The binder, an antibody Fv, covers two helical stretches of a phage portal protein from Bacillota, along with neighbouring strands and loops. All structures and effects described here come from a structure prediction model rather than measurement, and real binding may differ.

Target sequence: MSEILSIEQLREMANPIIKVPNFDNTGYINIRVQRPKLLKMAAEGKIPNHLMNIAATIINGRPLSKQKELTPEEYIKEINGAMELYCRACMVEPTYEEMKEILTDDQKATIFNWGIGEVQVLDSFRTNEGNGSSNNNGKALQEKTK

Starting binder: VH: QVQLQESGPGLVKPSETLSLTCTVSGFDLQSARLHWVRQAPGKGLEWLGVIINARNYYYNTPFTSRLTISVDTSKNQFSLKLSSVTAADTAVYYCARDQVFAFDHWGQGTLVTVSS VL: EIVLTQSPDFQSVTPKEKVTITCRASQSIYAGLHWYQQKPDQSPKLLIKHASVLQSGIPSRFSGSGSGTDFTLTINSLEAEDAATYYCQQSDLYSSTFGQGTKLEIK

Modelled complex:
């Protein structure tokens, strides 16, 4: 009876609030975010054409190997595209579409850093592999996912 | 503006636990990637571990049995504990913030000497 | 684990010379290579991020290039204040590694 979470508790778990820098970096604003669901976005046709190559690369786990052929300009374009992709995937309230014309680079970077950290959490939770050269404290992951 | 500052005792006895704190300002540590890095005298930089979104942490392999990284969000602090120290753990210890995989801000560093 | 190997370990140079430092990754890291300067008794300072992007406030005599496994930091017309140790670094989602460092001294 007391083990069932309320809908409000479930919403907070699925759509947490994070703080991003305000527009002049003098404080914070709160935004509501979600884990990036890139495969779902692709299936629903929600990935813009200019981001499809970047999205495919991320979804496929880096299968498109063009490392030595990228110019610095092409790489910067991919980094900026990845930041935009994560903002689109993660922003719930406000949405990316509502803020895209006023988002600052610091805000985009903050949302990107949060979003890639949530992908790491999901991978660690689903696939707790032996750690060749990386450290992972299973206690911390168990505590966070409880 | 982003700032990080390490603090802790400068001298630790062998076999005891080294404990350091990094106090941050100018960003929210609950949506950040924060690292510990050390540098033994005359040596290069050695990455120790990361805490991500104040929740998940990963340690460099040699340190998995001795290292604990933790956070206190109410104090804007994250901390390092390294147990069972030896003279080989004498180093300057840095905390740093990662922004899109580059360490764009570093603390000033604090020297910890392990000696009897 | 990704290993970064810098070359040379040490270089003695004359002011106004062009200086080149290399970093080789044990496997492709795309352009995810970053360069730091560390002067004696100071913390490292980010110079170049993502192989080629100059960090704000860094003099334009510093530049970076490369992708895949081979990366280069270049200092055009060396200044006396550039005497320092230089490190390359990469990160993935779970870890980070540094090169062993290149110490640059002024003759």
């Amino acid at each position: 009876m007391s083990e069932i979470l309320s809908i409000e508790q479930l919403r907070e778990m699925a759509n947490p609030i994070i703080k991003v820098p305000n527009f002049d970096n003098t404080g914070y604003i709160n935004i509501r975010v979600q884990r990036p669901k890139l495969l779902k976005m692709a299936a629903e046709g929600k990935i813009p054409n200019h981001l499809m190559n970047i999205a495919a690369t991320i979804i496929n786990g880096r299968p498109l190997s063009k490392q030595k052929e990228l110019t610095p300009e092409e790489y910067i374009k991919e980094i900026n595209g990845a930041m935009e992709l994560y903002c689109r995937a993660c922003m719930v309230e406000p949405t990316y579409e509502e803020m895209k014309e006023i988002l600052t680079d610091d805000q985009k970077a903050t949302i990107f850093n949060w979003g890639i950290g949530e992908v790491q959490v999901l991978d660690s939770f689903r696939t707790n592999e032996g750690n060749g050269s990386s450290n992972n404290n299973g206690k911390a992951l168990q505590e966070k996912t409880k | 503006q982003v700032q990080l500052q390490e603090s802790g005792p400068g001298l630790v006895k062998p076999s005891e636990t080294l404990s350091l704190t990094c106090t941050v300002s100018g960003f929210d540590l609950q949506s950040a990637r924060l690292h510990w890095v050390r540098q033994a005298p005359g040596k290069g930089l050695e990455w120790l571990g990361v805490i991500i979104n104040a929740r998940n942490y990963y340690y460099n392999t040699p340190f998995t049995s001795r290292l604990t990284i933790s956070v206190d969000t109410s104090k804007n602090q994250f901390s390092l504990k390294l147990s069972s120290v030896t003279a080989a753990d004498t180093a300057v210890y840095y905390c740093a913030r990662d922004q899109v995989f580059a360490f764009d801000h570093w603390g000033q560093g604090t020297l910890v000497t392990v000696s009897s | 684990e990704i290993v970064l190997t810098q070359s040379p370990d040490f270089q003695s140079v004359t002011p106004k010379e062009k200086v080149t430092i290399t970093c080789r990754a044990s496997q492709s890291i795309y352009a995810g290579l970053h360069w730091y300067q560390q002067k004696p008794d100071q913390s490292p300072k980010l110079l170049i991020k993502h192989a080629s992007v100059l960090q704000s406030g860094i003099p334009s005599r510093f530049s970076g290039s490369g992708s895949g496994t081979d990366f280069t930091l270049t200092i055009n017309s060396l200044e006396a204040e550039d005497a320092a140790t230089y490190y390359c670094q990469q990160s993935d989602l779970y870890s980070s590694t540094f090169g062993q460092g290149t110490k640059l001294e002024i003759k």

Binder residues carry H: (heavy chain) or L: (light chain), target residues have no prefix, and numbering is sequential along each chain. Each design is compared with the working design, the best so far.

## Design 1

Do H:isoleucine 52 to valine and H:asparagine 53 to glutamine increase binding, decrease it or leave it unchanged?

Predicted binding decreases. In CDR-H2, H:Ile52 rests on Gly117, while H:Asn53 hydrogen-bonds to Glu118 and the Trp114 backbone. The variant cannot be placed reliably. Glutamine may be too long for those bonds, but either substitution could be responsible.

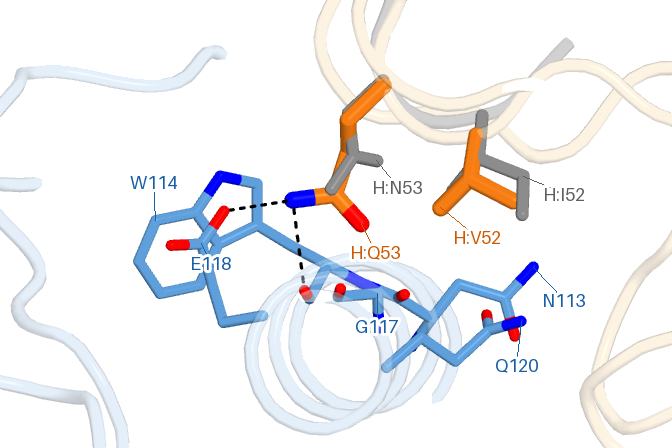
H:isoleucine 52 to valine and H:asparagine 53 to glutamine, old side chains gray and new orange, with target Trp114, Gly117 and Glu118 in blue. Throughout, dashed lines are the polar contacts of just the one model drawn; the text goes by what most predictions agree on, which may be fewer bonds.

## Design 2

Suppose H:asparagine 53 to isoleucine and H:tyrosine 57 to arginine are introduced. What happens?

Binding is expected to weaken, and the modelled placement is uncertain. Isoleucine cannot form asparagine's side-chain hydrogen bonds, a plausible cause, although the H:Tyr57 ring that lies against Asn137 also goes.

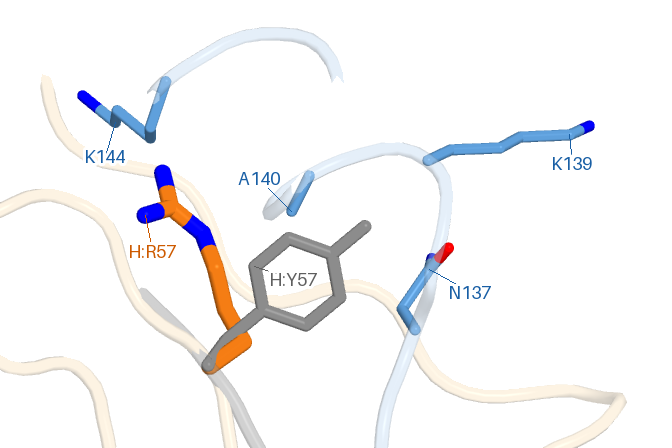
H:tyrosine 57 to arginine, overlaid on the earlier pose near Asn137 and Lys139.

## Design 3

Do H:alanine 54 to proline and H:phenylalanine 101 to tryptophan improve, impair or maintain binding?

They greatly impair predicted binding, leaving no dependable pose. H:Ala54 has no consistent contact, while H:Phe101 in CDR-H3 sits against Phe112 and Ile116. Tryptophan may crowd this hydrophobic patch, or proline may distort CDR-H2.

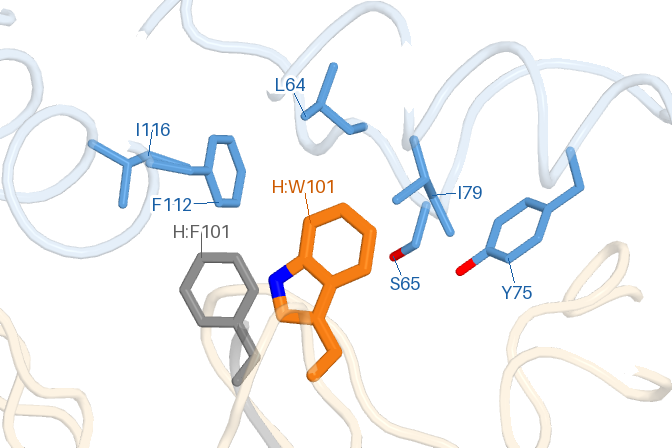
H:phenylalanine 101 to tryptophan near Ile79, Phe112 and Ile116.

## Design 4

Is binding higher, lower or unchanged with H:valine 100 to tyrosine?

It is predicted to be far lower. H:Val100 nestles against Phe112, and its backbone hydrogen-bonds to Asn113. No trustworthy pose emerges with tyrosine, whose ring probably needs more room than this site offers.

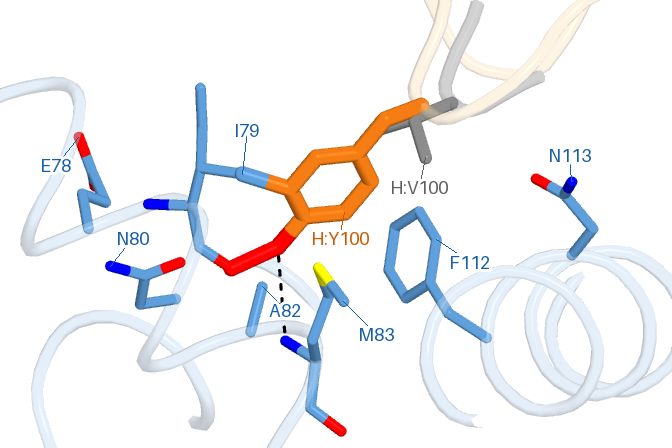
H:valine 100 to tyrosine near Met83, Phe112 and Asn113.

## Design 5

What would L:serine 52 to isoleucine do to binding?

Modelled binding improves, and the substitution enters the working design. In CDR-L2, serine touches only Pro72, whereas isoleucine also reaches Glu73 and Ile76. The binder shifts, bringing L:Ala31 and L:Ser67 against Pro72. A nonpolar side chain probably suits this helix surface better than a hydroxyl.

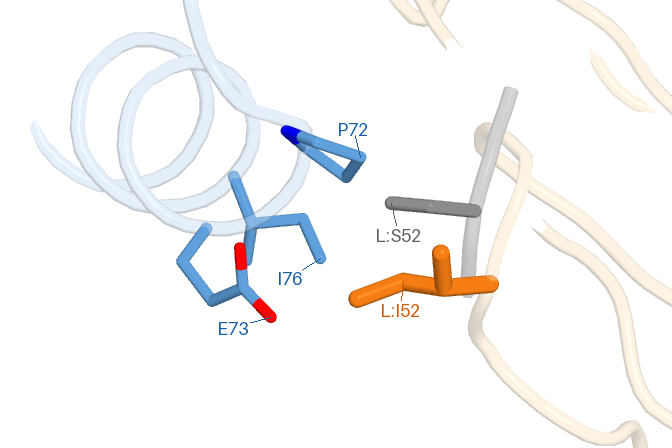
L:serine 52 to isoleucine beside Pro72, Glu73 and Ile76.

## Design 6

Does H:tyrosine 57 to histidine help, harm or preserve binding?

Predicted binding is preserved, though the pose moves. Tyrosine now only grazes the loop from Gly132 to Asn135, and histidine brushes Ser133, so little seems at stake. Tyrosine stays.

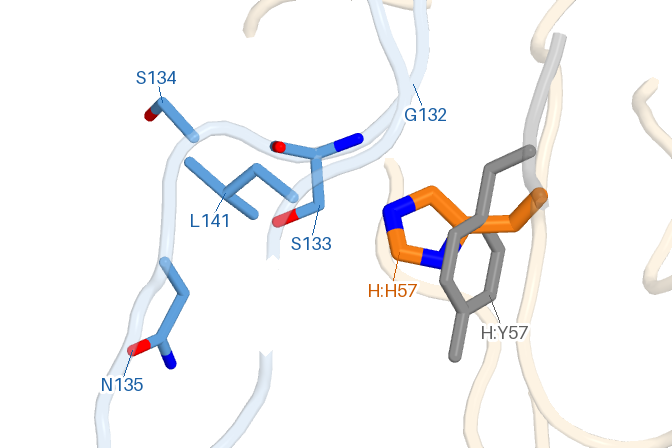
H:tyrosine 57 to histidine near Gly132 through Asn135.

## Design 7

Does H:leucine 34 to alanine raise binding, lower it or leave it alone?

It raises computed binding and is carried forward. Neither side chain steadily touches the target, and H:Asn56 loses a hydrogen bond to the Gly117 backbone. The contacts do not explain the gain.

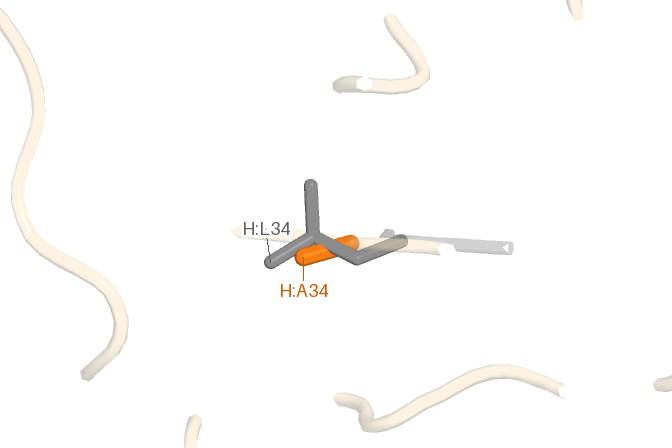
H:leucine 34 to alanine, with no target residue close enough to draw.

## Design 8

What if H:tyrosine 57 to threonine accompanies L:tyrosine 94 to phenylalanine?

Little change is predicted, and neither is kept. Threonine, like tyrosine, skims the loop around Ser133. Phenylalanine retains the packing against Gln120, suggesting the hydroxyl is dispensable, while H:Tyr58 loses its own Gln120 contact.

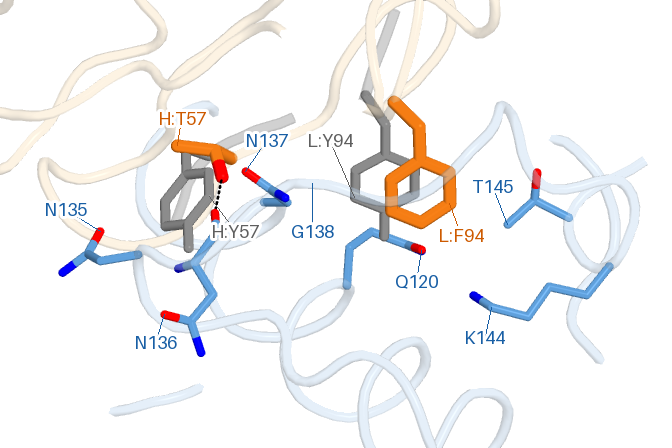
H:tyrosine 57 to threonine and L:tyrosine 94 to phenylalanine, with Gln120, Asn136 and Gly138.

## Design 9

Is binding improved, impaired or maintained by H:asparagine 53 to aspartate with H:aspartate 98 to proline?

Predicted binding is severely impaired, with no reliable placement. Aspartate would put a negative charge beside Glu118 and remove the amide that bonds to Trp114. Proline could disturb the backbone hydrogen bond to Asn113. Their effects cannot be separated.

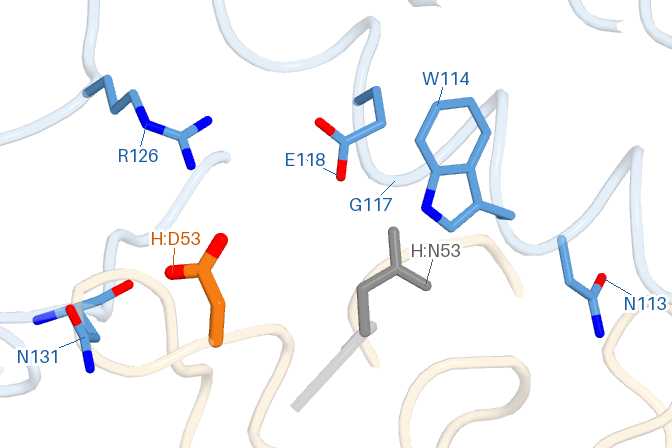
H:asparagine 53 to aspartate, overlaid on the earlier pose near Trp114 and Glu118.

## Design 10

Does H:tyrosine 57 to arginine alone increase binding, decrease it or neither?

Computed binding is essentially unchanged, so tyrosine remains. In a shifted pose, arginine trades a faint touch on Ser133 for others along Gln142 to Thr145. L:Tyr30 gains Pro63, and H:Tyr58 leaves Gln120. This tolerance points to the H:Asn53 substitution as the likelier problem in design 2.

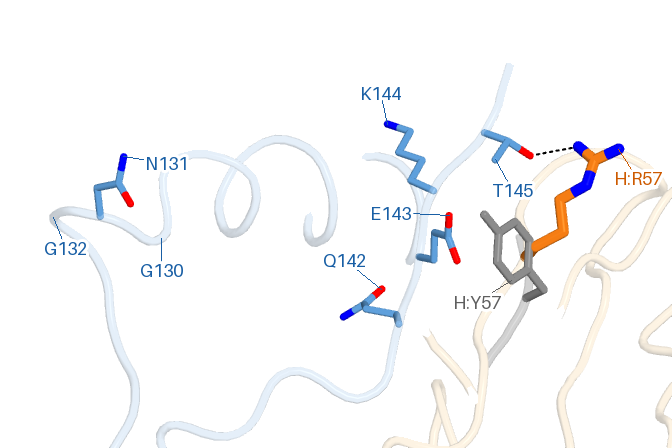
H:tyrosine 57 to arginine near Gln142 through Thr145.

## Design 11

Suppose H:tyrosine 57 to threonine comes by itself. What follows?

Hardly any change is expected, and it is not adopted. The binder shifts, threonine lightly meets Asn137 and Leu141 instead of Ser133, and H:Tyr58 again loses Gln120. This target loop seems to offer no fixed partner.

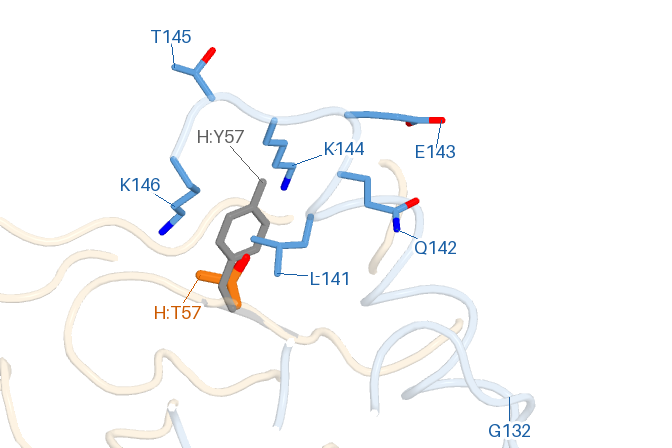
H:tyrosine 57 to threonine near Leu141 and Gln142.

## Design 12

Does H:glycine 26 to alanine strengthen, weaken or maintain binding?

It maintains predicted binding, and glycine stays. A backbone hydrogen bond to Tyr28 fades to a slight touch, and H:Tyr58 loses Gln120. New contacts may compensate: L:Tyr30 bonds to the Lys66 backbone, and L:Leu93 meets Gln120.

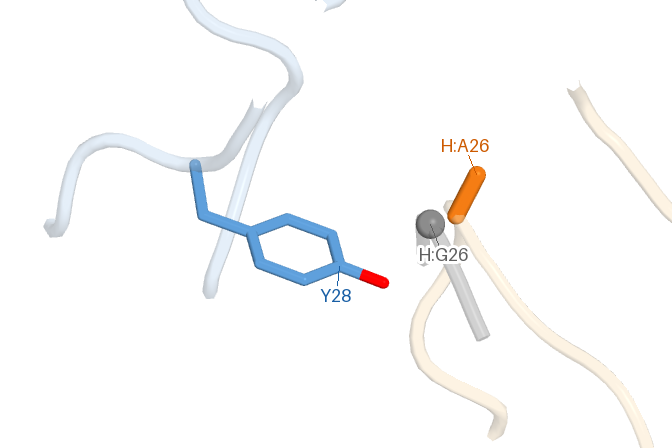
H:glycine 26 to alanine beside Tyr28.

## Design 13

With H:asparagine 56 to lysine and H:aspartate 98 to glutamate, does binding rise, fall or hold?

Predicted binding rises, and both join the working design. Where asparagine only grazes Gly117 and Gln120, lysine hydrogen-bonds to the Gly117 backbone and lies against Glu143. Glutamate gives up aspartate's backbone bond to Asn113. As the pose shifts, H:Arg33 gains Ile116, H:Tyr58 loses Gln120 and L:His50 loses Tyr75. Lysine's reach and charge may suit this acidic neighbourhood, but neither substitution is tested alone.

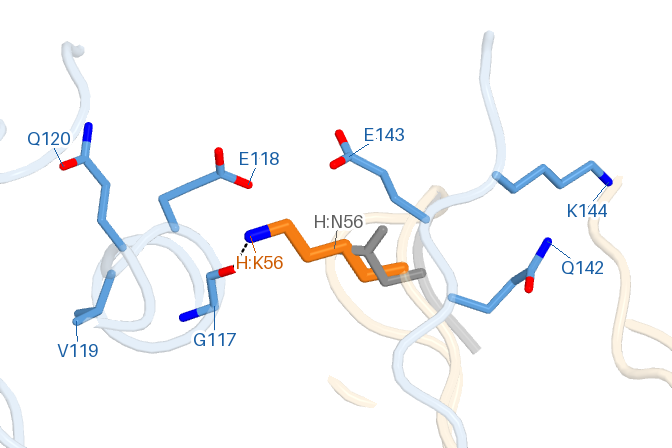
H:asparagine 56 to lysine near Gly117, Glu118 and Glu143.

## Design 14

What would come of L:tyrosine 30 to phenylalanine with L:isoleucine 52 to aspartate?

Binding is expected to weaken. Phenylalanine keeps Tyr75 and gains Pro63, but loses Gln67 and the hydrogen bond to the Leu64 backbone. Aspartate retains only Pro72, which L:Ala31 and L:Ser67 leave, although L:His50 regains Tyr75. The missing hydroxyl, a negative charge near Glu73, or both may be responsible.

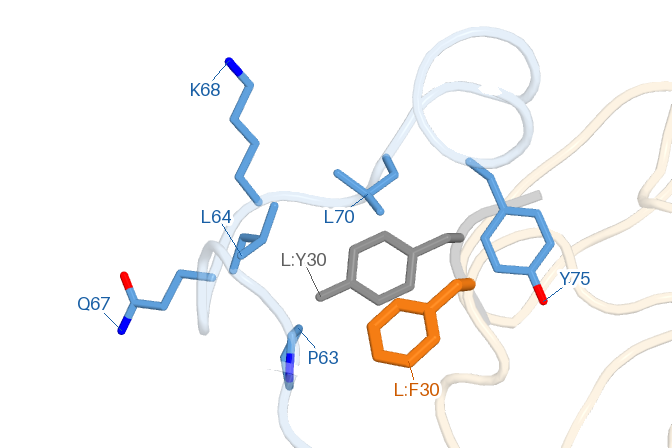
L:tyrosine 30 to phenylalanine near Pro63, Leu64 and Tyr75.

## Design 15

Do H:phenylalanine 27 to tryptophan and H:tyrosine 57 to serine improve, impair or maintain binding?

Modelled binding is maintained, and neither is kept. Tryptophan preserves the backbone bond to Tyr28, while serine loses the hydrogen bond and packing that tyrosine now has with Gln142. The shifted pose may compensate, as H:Asp28 engages Tyr28 and L:His50 meets Tyr75.

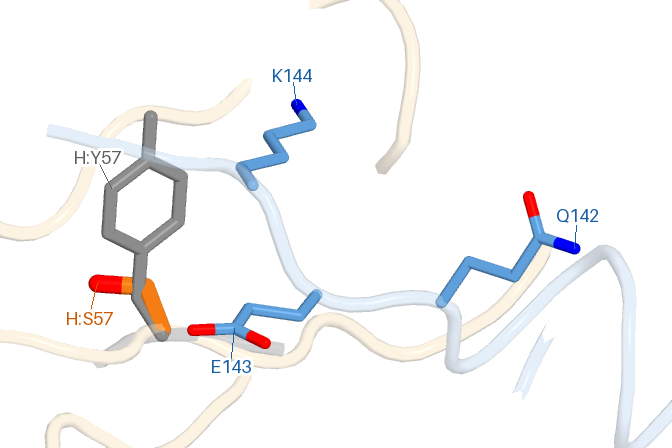
H:tyrosine 57 to serine near Gln142, Glu143 and Lys144.

## Design 16

Is binding increased, decreased or unchanged by L:isoleucine 52 to alanine?

It is predicted to be about unchanged, and isoleucine stays. The binder resettles with alanine against Pro72 and Tyr75, giving up Glu73 and Ile76, while L:Ala31 and L:Ser67 leave Pro72. Nonpolar character may therefore matter more here than size.

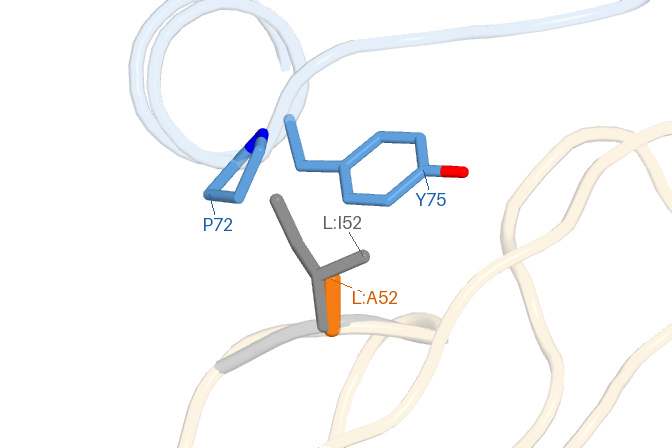
L:isoleucine 52 to alanine near Pro72 and Tyr75, with the old binder overlaid on the new pose.

## Design 17

Suppose L:tyrosine 94 to isoleucine is introduced. How does binding respond?

Little change is predicted, so tyrosine is retained. It has no lasting target contact in the working design, and isoleucine merely brushes Arg126, suggesting a peripheral position.

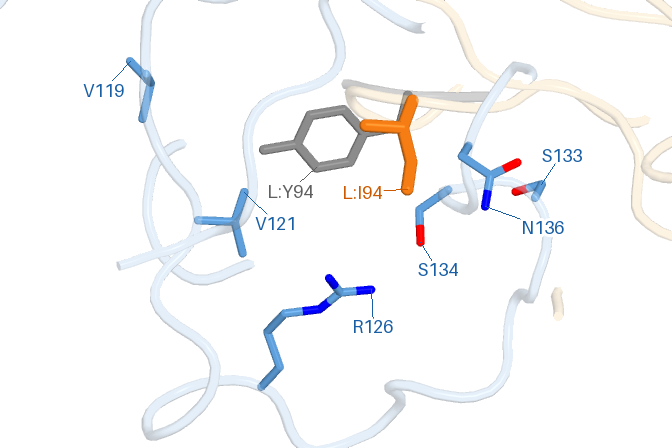
L:tyrosine 94 to isoleucine near Val121 and Arg126.

## What the predictions favor

Design 13 is the best overall, with predicted binding far better than the start and a confidently modelled interface. It carries L:serine 52 to isoleucine, H:leucine 34 to alanine, H:asparagine 56 to lysine and H:aspartate 98 to glutamate.

Its sequence: VH: QVQLQESGPGLVKPSETLSLTCTVSGFDLQSARAHWVRQAPGKGLEWLGVIINARKYYYNTPFTSRLTISVDTSKNQFSLKLSSVTAADTAVYYCAREQVFAFDHWGQGTLVTVSS VL: EIVLTQSPDFQSVTPKEKVTITCRASQSIYAGLHWYQQKPDQSPKLLIKHAIVLQSGIPSRFSGSGSGTDFTLTINSLEAEDAATYYCQQSDLYSSTFGQGTKLEIK

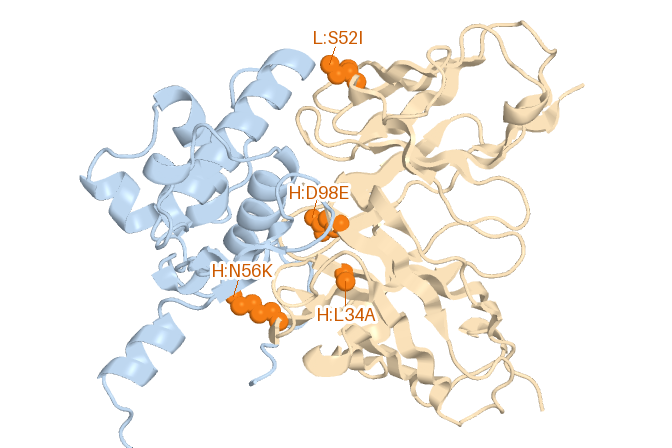
The final complex, target pale blue and binder pale orange, with side chains that differ from the start as orange spheres.

The predictions favor hydrophobic H:Val100 and H:Phe101 on the patch around Phe112 and Ile116, with H:Gln99 hydrogen-bonding to Asn113. Alongside, they favor a short amide at H:Asn53 for Trp114 and Glu118, and the best design sets positive H:Arg55 and H:Lys56 near Glu143. On the light chain, they favor a nonpolar residue such as L:Ile52 against Pro72, with L:Tyr30 reaching Tyr75 and the Leu64 backbone. Small H:Ala34 is preferred to leucine despite making no steady contact, while H:Tyr57 and L:Tyr94 tolerate varied replacements.

The predictions argue against a bulky ring in place of H:Val100. Less certainly, because the evidence comes from paired substitutions, they discourage replacing H:Asn53, enlarging H:Phe101, adding proline to these heavy-chain loops, and combining an acid near Glu73 with loss of the L:Tyr30 hydroxyl.